An arginine projects from a helix of the target, a positive charge beside a surface rich in prolines, phenylalanines and leucines. The target is an HTH cro/C1-type domain-containing protein from Novosphingobium, and the binder is an antibody Fv. All structures and binding outcomes here are computer predictions, with nothing measured.

Target sequence: METAPTRYEALQQVAARFPSQQAMADAFGVSQPTIWRWLNQAKQIPPTFALLAESLTGISRHHLRPDIYPPEIPAAPARFCGVDHTGPLVAFNRGAALRDGASV

Starting binder: VH: QVQLVQSGAEVKKPGSSVKVSCKASGYTFTLYEMHWVRQAPGQGLEWIGYIEPYDGYAEYNQNFKDKATITADESTNTAYMELSSLRSEDTAFYFCARATFEFDYWGQGTTVTVSS VL: DIQLTQSPSSLSASVGDRVTMSCKSSQSVLWPFFNLNKLAWYQQKPGKAPKLLIYWASSLESGVPSRFSGSGSGTDFTLTISSLQPEDIATYYCHQFHDGHTFGGGTKLEIK

Numbering runs sequentially along each chain. That arginine, Arg37, forms a salt bridge with heavy-chain Glu52 and lies against heavy-chain Tyr57. Heavy-chain Leu31 and Tyr54 meet the target around Pro47, while light-chain Trp31, Phe33 and Phe34 cover the target's Ala27, Leu52 and Leu56. Each design is made from the best design so far and compared with it.

What verdict would you give heavy-chain Y54W for binding the target? Favourable: predicted binding goes up, and the mutation is kept. In CDR-H2, tyrosine rests on the target's Gln44, Pro46, Pro47 and Arg65. Tryptophan keeps all but Arg65, and as the pose shifts, light-chain Glu61 loses its salt bridge to target Arg94. The gain may come from the broader ring fitting the prolines better.

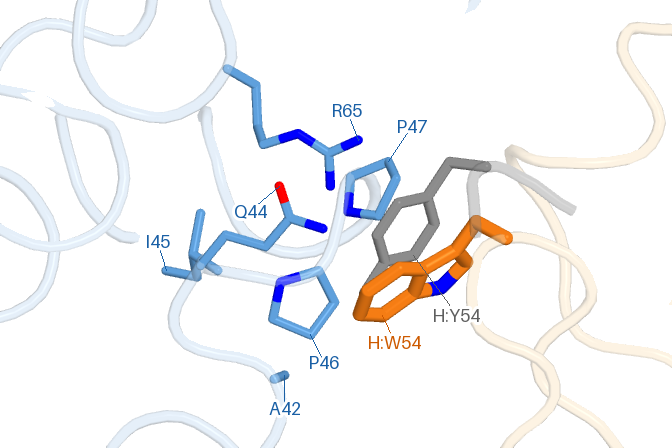
Heavy-chain Y54W near Gln44, Pro46 and Pro47, with the old side chain gray, the new one orange and target residues blue. The close-ups each come from a single predicted structure, whose polar contacts are dashed; the text goes by what most predictions agree on, which may be fewer bonds.

What is the verdict on heavy-chain F101Y? Favourable: modelled binding improves, and this too is carried forward. The CDR-H3 phenylalanine lies against target Phe49, whereas tyrosine meets Arg94 and hydrogen-bonds to the backbone of Phe28, plausibly through its added hydroxyl. Other changes may help: heavy-chain Trp54 reaches target Ala42, and heavy-chain Glu102 and light-chain Glu61 pair with target Arg99.

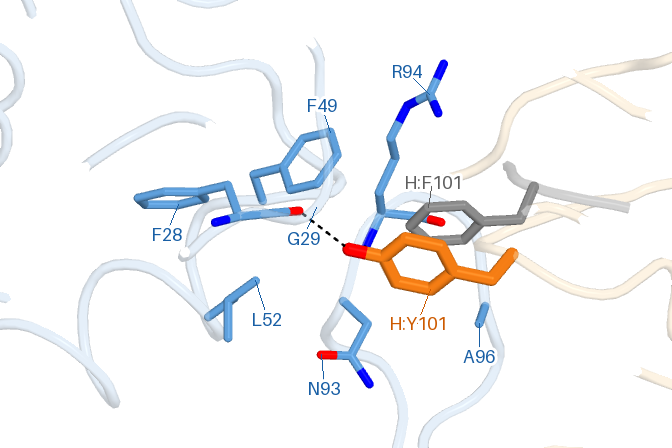
Heavy-chain F101Y with target Phe28, Phe49 and Arg94.

Does heavy-chain Y50W enhance binding to the target? No, predicted binding is essentially unaltered, so Tyr50 stays. Neither ring makes lasting contact with the target, which suggests that extra bulk here has nothing to press against.

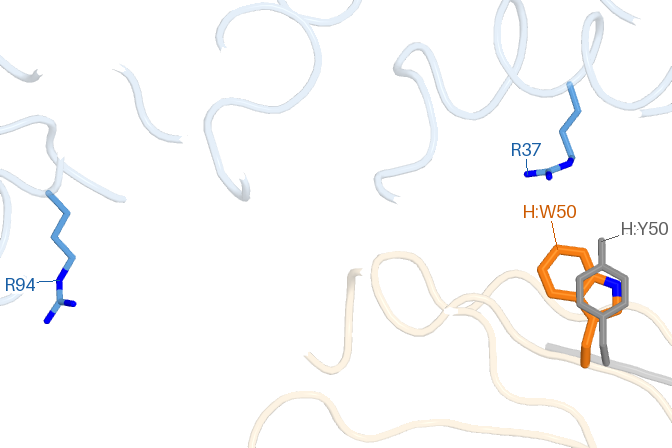
Heavy-chain Y50W with target Arg37 and Arg94.

Does the heavy-chain L31V variant bind less or more avidly than the best design so far? About equally avidly, by prediction, and leucine is retained. This CDR-H1 residue sits on target Pro47 and hydrogen-bonds through its backbone to Thr48. Valine preserves both and also touches Ile68, so a smaller branched hydrocarbon seems to serve as well.

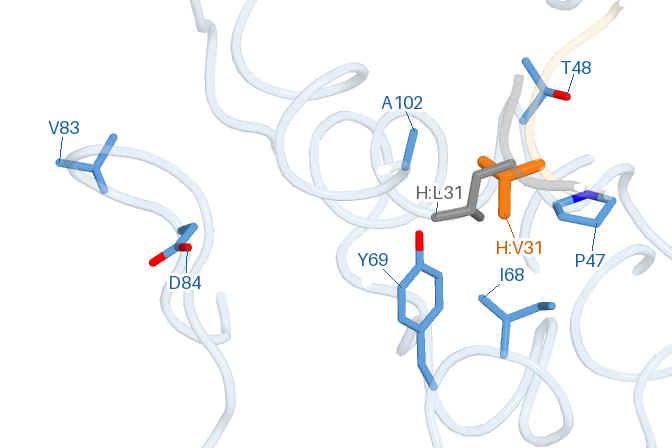
Heavy-chain L31V beside target Pro47, Thr48 and Ile68.

What happens to binding with heavy-chain Y101S and light-chain E61S together? It is predicted to go down. Tyr101's hydrogen bond to target Phe28 and its contact with Arg94 vanish, as does Glu61's salt bridge to Arg99. Neither short serine holds on to the target, but the loss cannot be assigned to either alone.

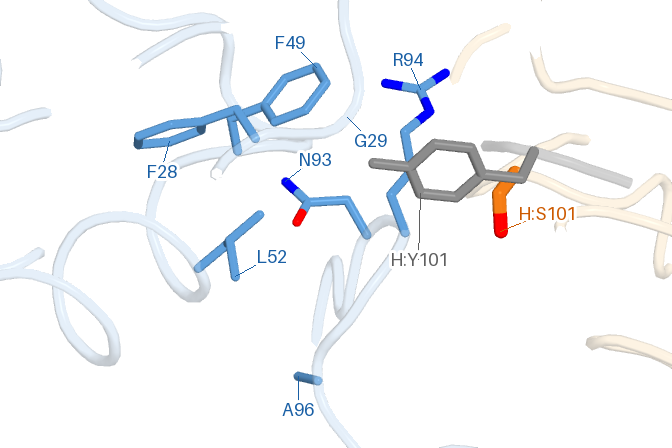
Heavy-chain Y101S with target Phe28, Phe49 and Arg94.

How would you judge heavy-chain L31R? Unfavourable: computed binding goes down. Arginine reaches target Ile68 and Tyr69 and hydrogen-bonds to the Ile68 backbone, but gives up leucine's hold on Pro47 and Thr48. Heavy-chain Trp54 also slides from target Ala42 and Gln44 to Thr48. A long, charged side chain apparently fits this patch poorly.

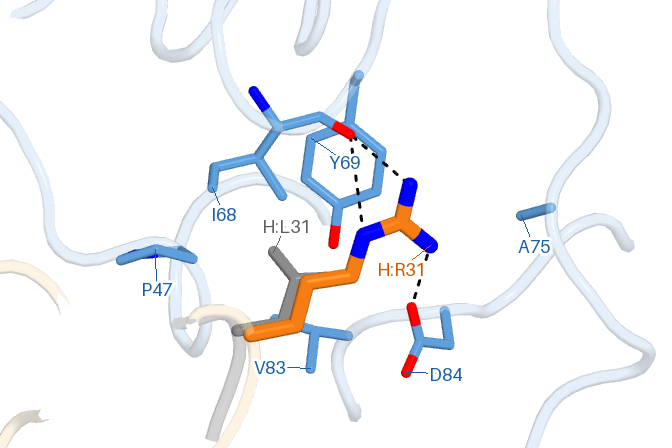
Heavy-chain L31R near target Pro47, Ile68 and Tyr69, with the old binder laid onto the new pose.

What is the verdict on heavy-chain Y32F/Y101L? Unfavourable, with weaker predicted binding. Position 32 only grazes the target with either ring. Leu101 cannot replace tyrosine's hydrogen bond to target Phe28 and finds no stable contact, while heavy-chain Trp54 leaves target Ala42 and Gln44. Losing Tyr101 is a plausible cause, though the pair is not separated.

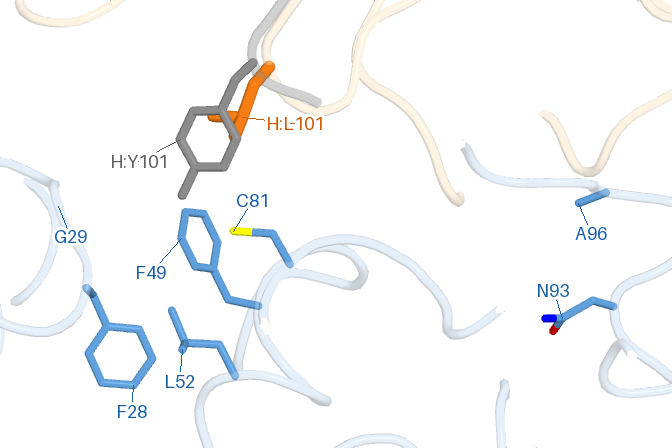
Heavy-chain Y101L with target Phe28, Phe49 and Leu52.

Does heavy-chain T28V enhance binding? No, modelled binding is about the same, and threonine stays. Replacing a hydroxyl with a methyl probably matters little because neither residue steadily engages the target.

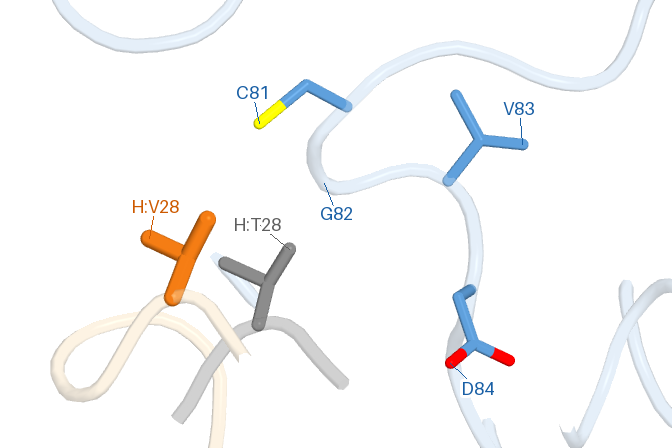
Heavy-chain T28V with the target stretch from Cys81 to Asp84.

Is heavy-chain L31D a less or more avid binder? Far less avid, as predicted. Where leucine rests on target Pro47 and bonds to Thr48, aspartate merely brushes these residues and Ile68. A carboxylate is costly to strip of water, and this largely nonpolar patch probably offers little in return.

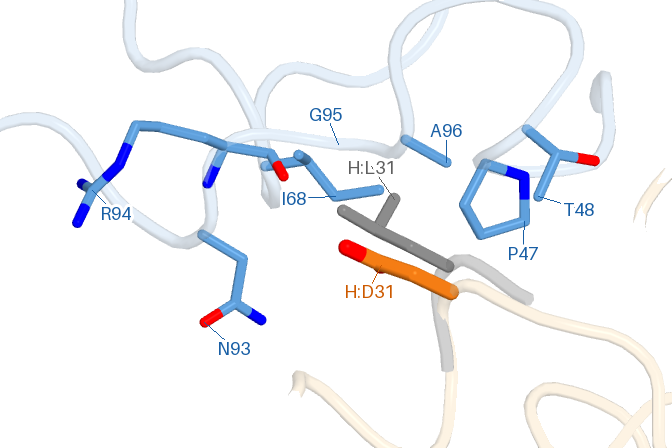
Heavy-chain L31D near target Pro47, Thr48 and Ile68.

What happens to binding in the heavy-chain L31S variant? It is expected to fall. Serine also only skims target Pro47, Thr48 and Ile68, and heavy-chain Trp54 loses target Ala42 and Gln44. The drop is smaller than with aspartate, suggesting that lost nonpolar contact carries one cost and negative charge adds another.

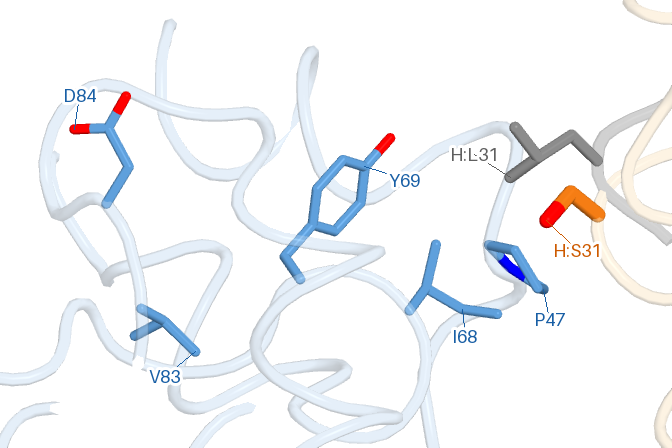
Heavy-chain L31S near target Pro47 and Ile68.

What verdict would you give heavy-chain E102Y? Favourable: predicted binding rises, and the mutation joins the best design so far. The CDR-H3 glutamate has a salt bridge to target Arg99, while tyrosine has no consistent target contact. The pose moves, but the contacts do not explain the improvement.

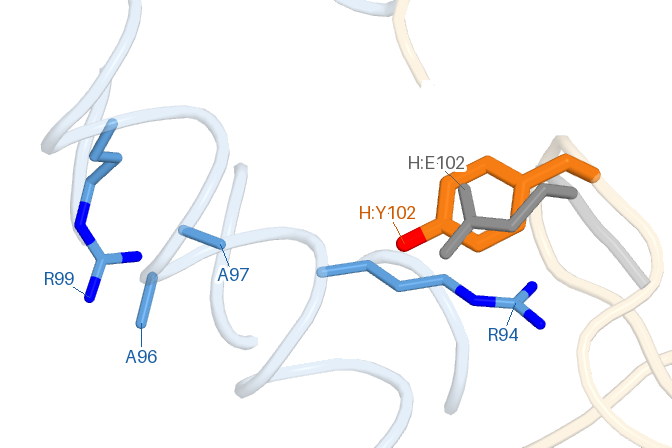
Heavy-chain E102Y with target Arg94 and Arg99.

With Tyr102 in place, what is the verdict on heavy-chain L31D? Unfavourable, with much weaker computed binding. Aspartate again trades the hold on target Pro47 and Thr48 for glancing contact. Heavy-chain Asp55 gains a salt bridge to target Arg37, while heavy-chain Trp54 loses a contact it had regained with Arg65. The new ion pair evidently does not compensate.

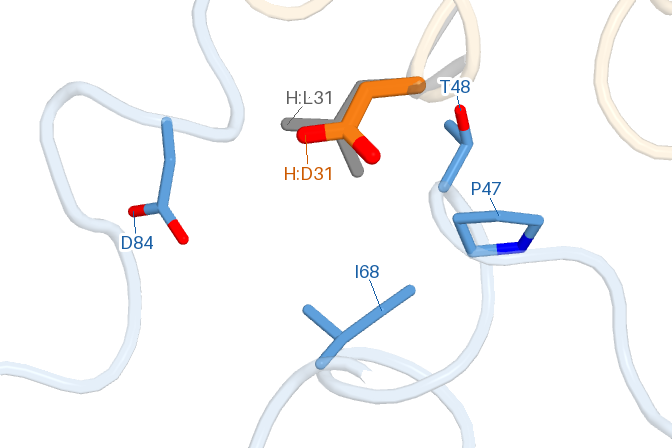
Heavy-chain L31D near target Pro47, Thr48 and Ile68, with the old binder laid onto the new pose.

Does heavy-chain Y102Q enhance binding? No, it reduces predicted binding. Neither residue steadily touches the target, but with glutamine the neighbouring heavy-chain Tyr101 loses a contact with target Phe49. Since tyrosine outperforms both glutamate and glutamine, its ring may help indirectly by positioning CDR-H3.

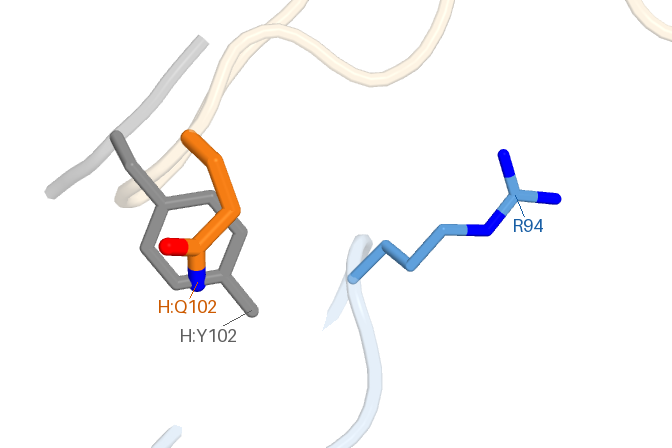
Heavy-chain Y102Q with target Arg94.

Does heavy-chain Y32T with light-chain W56F bind less or more avidly? About equally avidly in the prediction, so neither mutation is kept. Heavy-chain position 32 brushes target Thr48 before and after, and light-chain position 56 swaps a faint contact with target Leu98 for one with Phe92. Both seem peripheral enough to accept these smaller side chains.

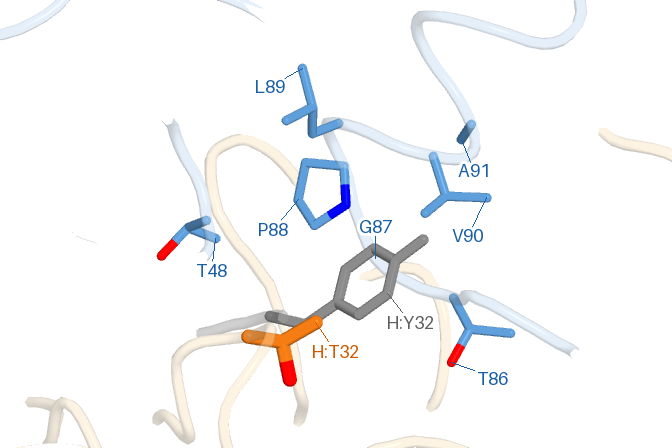
Heavy-chain Y32T with target Thr48 and Pro88.

What happens with heavy-chain E52Y and light-chain K38W together? Predicted binding falls sharply. Glu52 supplies the salt bridge to target Arg37, and Lys38 lies against target Gly29 and hydrogen-bonds to its backbone. With bulky aromatics in both places, the binder has no reliable modelled position. Lost polar pairing or crowding could be responsible, at either site or both.

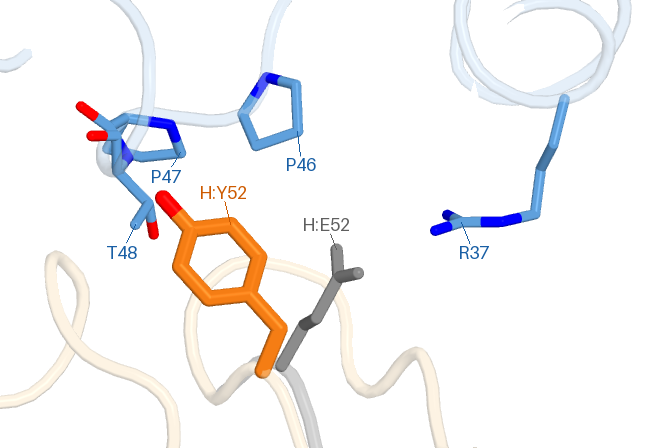
Heavy-chain E52Y near target Arg37, with the variant laid onto the earlier design's pose.

How would you judge heavy-chain L31E/Y32D? Unfavourable: modelled binding goes down steeply. Glu31 leaves target Pro47 and Thr48, touching Ile68 and pairing with Arg94 instead. Asp32 hydrogen-bonds to target Asn93, where tyrosine made only light contacts, and light-chain Phe34 reaches target Val90. These additions appear to be poor substitutes for leucine's fit, though either acid may contribute to the loss.

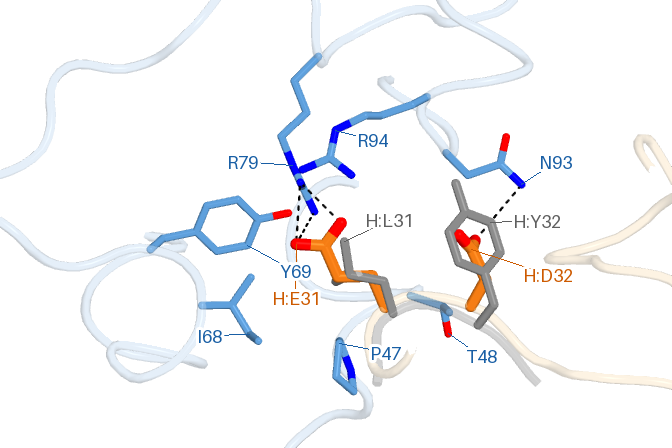
Heavy-chain L31E/Y32D with target Pro47, Ile68, Asn93 and Arg94.

What is the verdict on heavy-chain T30I/E33M? Favourable: predicted binding improves, and both mutations are kept. Thr30 only skims the target, whereas isoleucine settles against Ile68. Glu33 has no steady partner, whereas methionine meets target Phe49. Each puts a nonpolar side chain on a nonpolar target residue, a plausible source of the gain, but their shares are unknown.

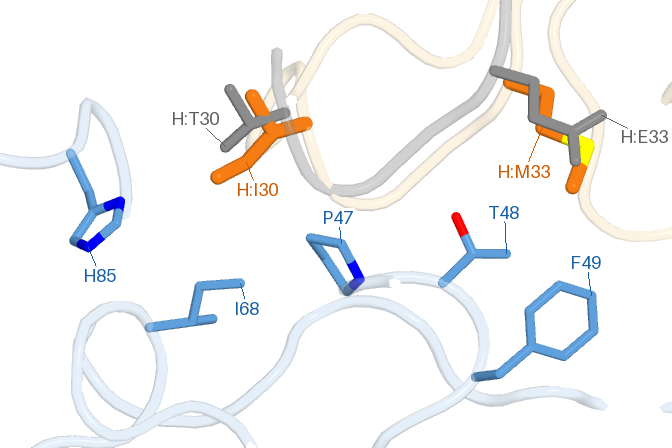
Heavy-chain T30I/E33M with target Phe49 and Ile68.

Does heavy-chain L31D/Y32D enhance binding? No, it greatly reduces predicted binding. Asp31 keeps the backbone bond to target Thr48 and pairs with Arg94, but abandons Pro47 and Ile68. Asp32, like tyrosine, makes only faint contact. Heavy-chain Arg98 and Thr100 gain target contacts, while light-chain Trp31 loses target Leu98. The result fits the earlier losses with acid at heavy-chain position 31, even with the backbone bond intact.

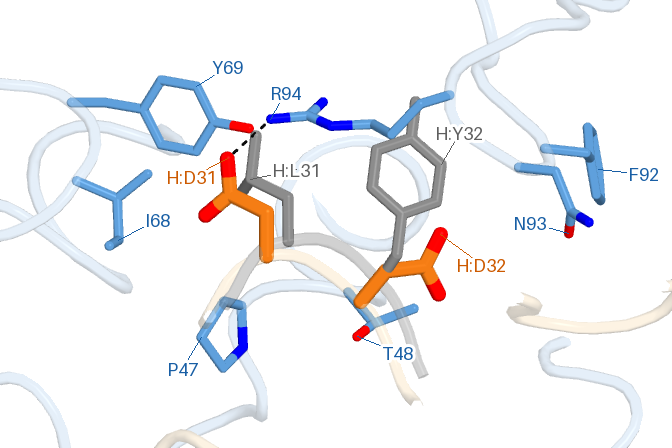
Heavy-chain L31D/Y32D with target Pro47, Thr48, Ile68 and Arg94.

The best design overall carries heavy-chain T30I/E33M/Y54W/F101Y/E102Y and an unchanged light chain. It is predicted to bind far better than the start, with a confidently modelled interface.

Final binder: VH: QVQLVQSGAEVKKPGSSVKVSCKASGYTFILYMMHWVRQAPGQGLEWIGYIEPWDGYAEYNQNFKDKATITADESTNTAYMELSSLRSEDTAFYFCARATYYFDYWGQGTTVTVSS VL: DIQLTQSPSSLSASVGDRVTMSCKSSQSVLWPFFNLNKLAWYQQKPGKAPKLLIYWASSLESGVPSRFSGSGSGTDFTLTISSLQPEDIATYYCHQFHDGHTFGGGTKLEIK

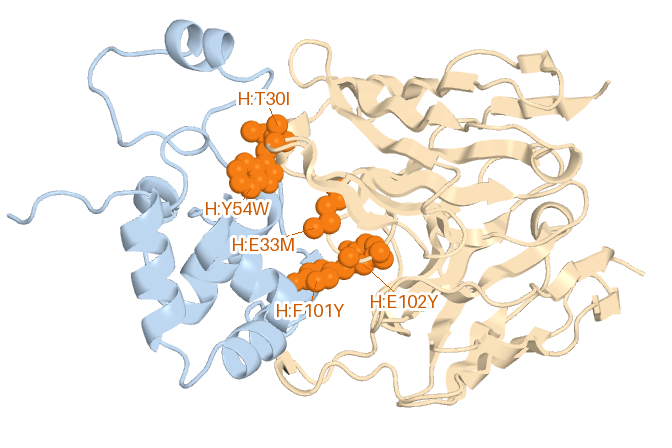
The final complex, with the target pale blue, the binder pale orange and the side chains that differ from the start as orange spheres.

The predictions favour nonpolar cover for the target's Pro47, Phe49 and Ile68. On the heavy chain, that means leucine or valine at 31, tryptophan at 54, and isoleucine at 30 together with methionine at 33. They also favour heavy-chain Tyr101, which bonds to the target's Phe28 backbone and ends up against Phe49 and Leu98, with Tyr102 beside it, perhaps as support.

Heavy-chain Glu52 and light-chain Lys38 are best kept, since replacing them together is very costly in the predictions. Light-chain Trp31, Phe33 and Phe34 supply aromatic cover for the target's Ala27, Leu52, Leu56 and Leu98, although no design tests them. The predictions argue against serine, arginine and above all acids at heavy-chain 31, and against chasing salt bridges to the target's Arg94 or Arg99, which the best design does without.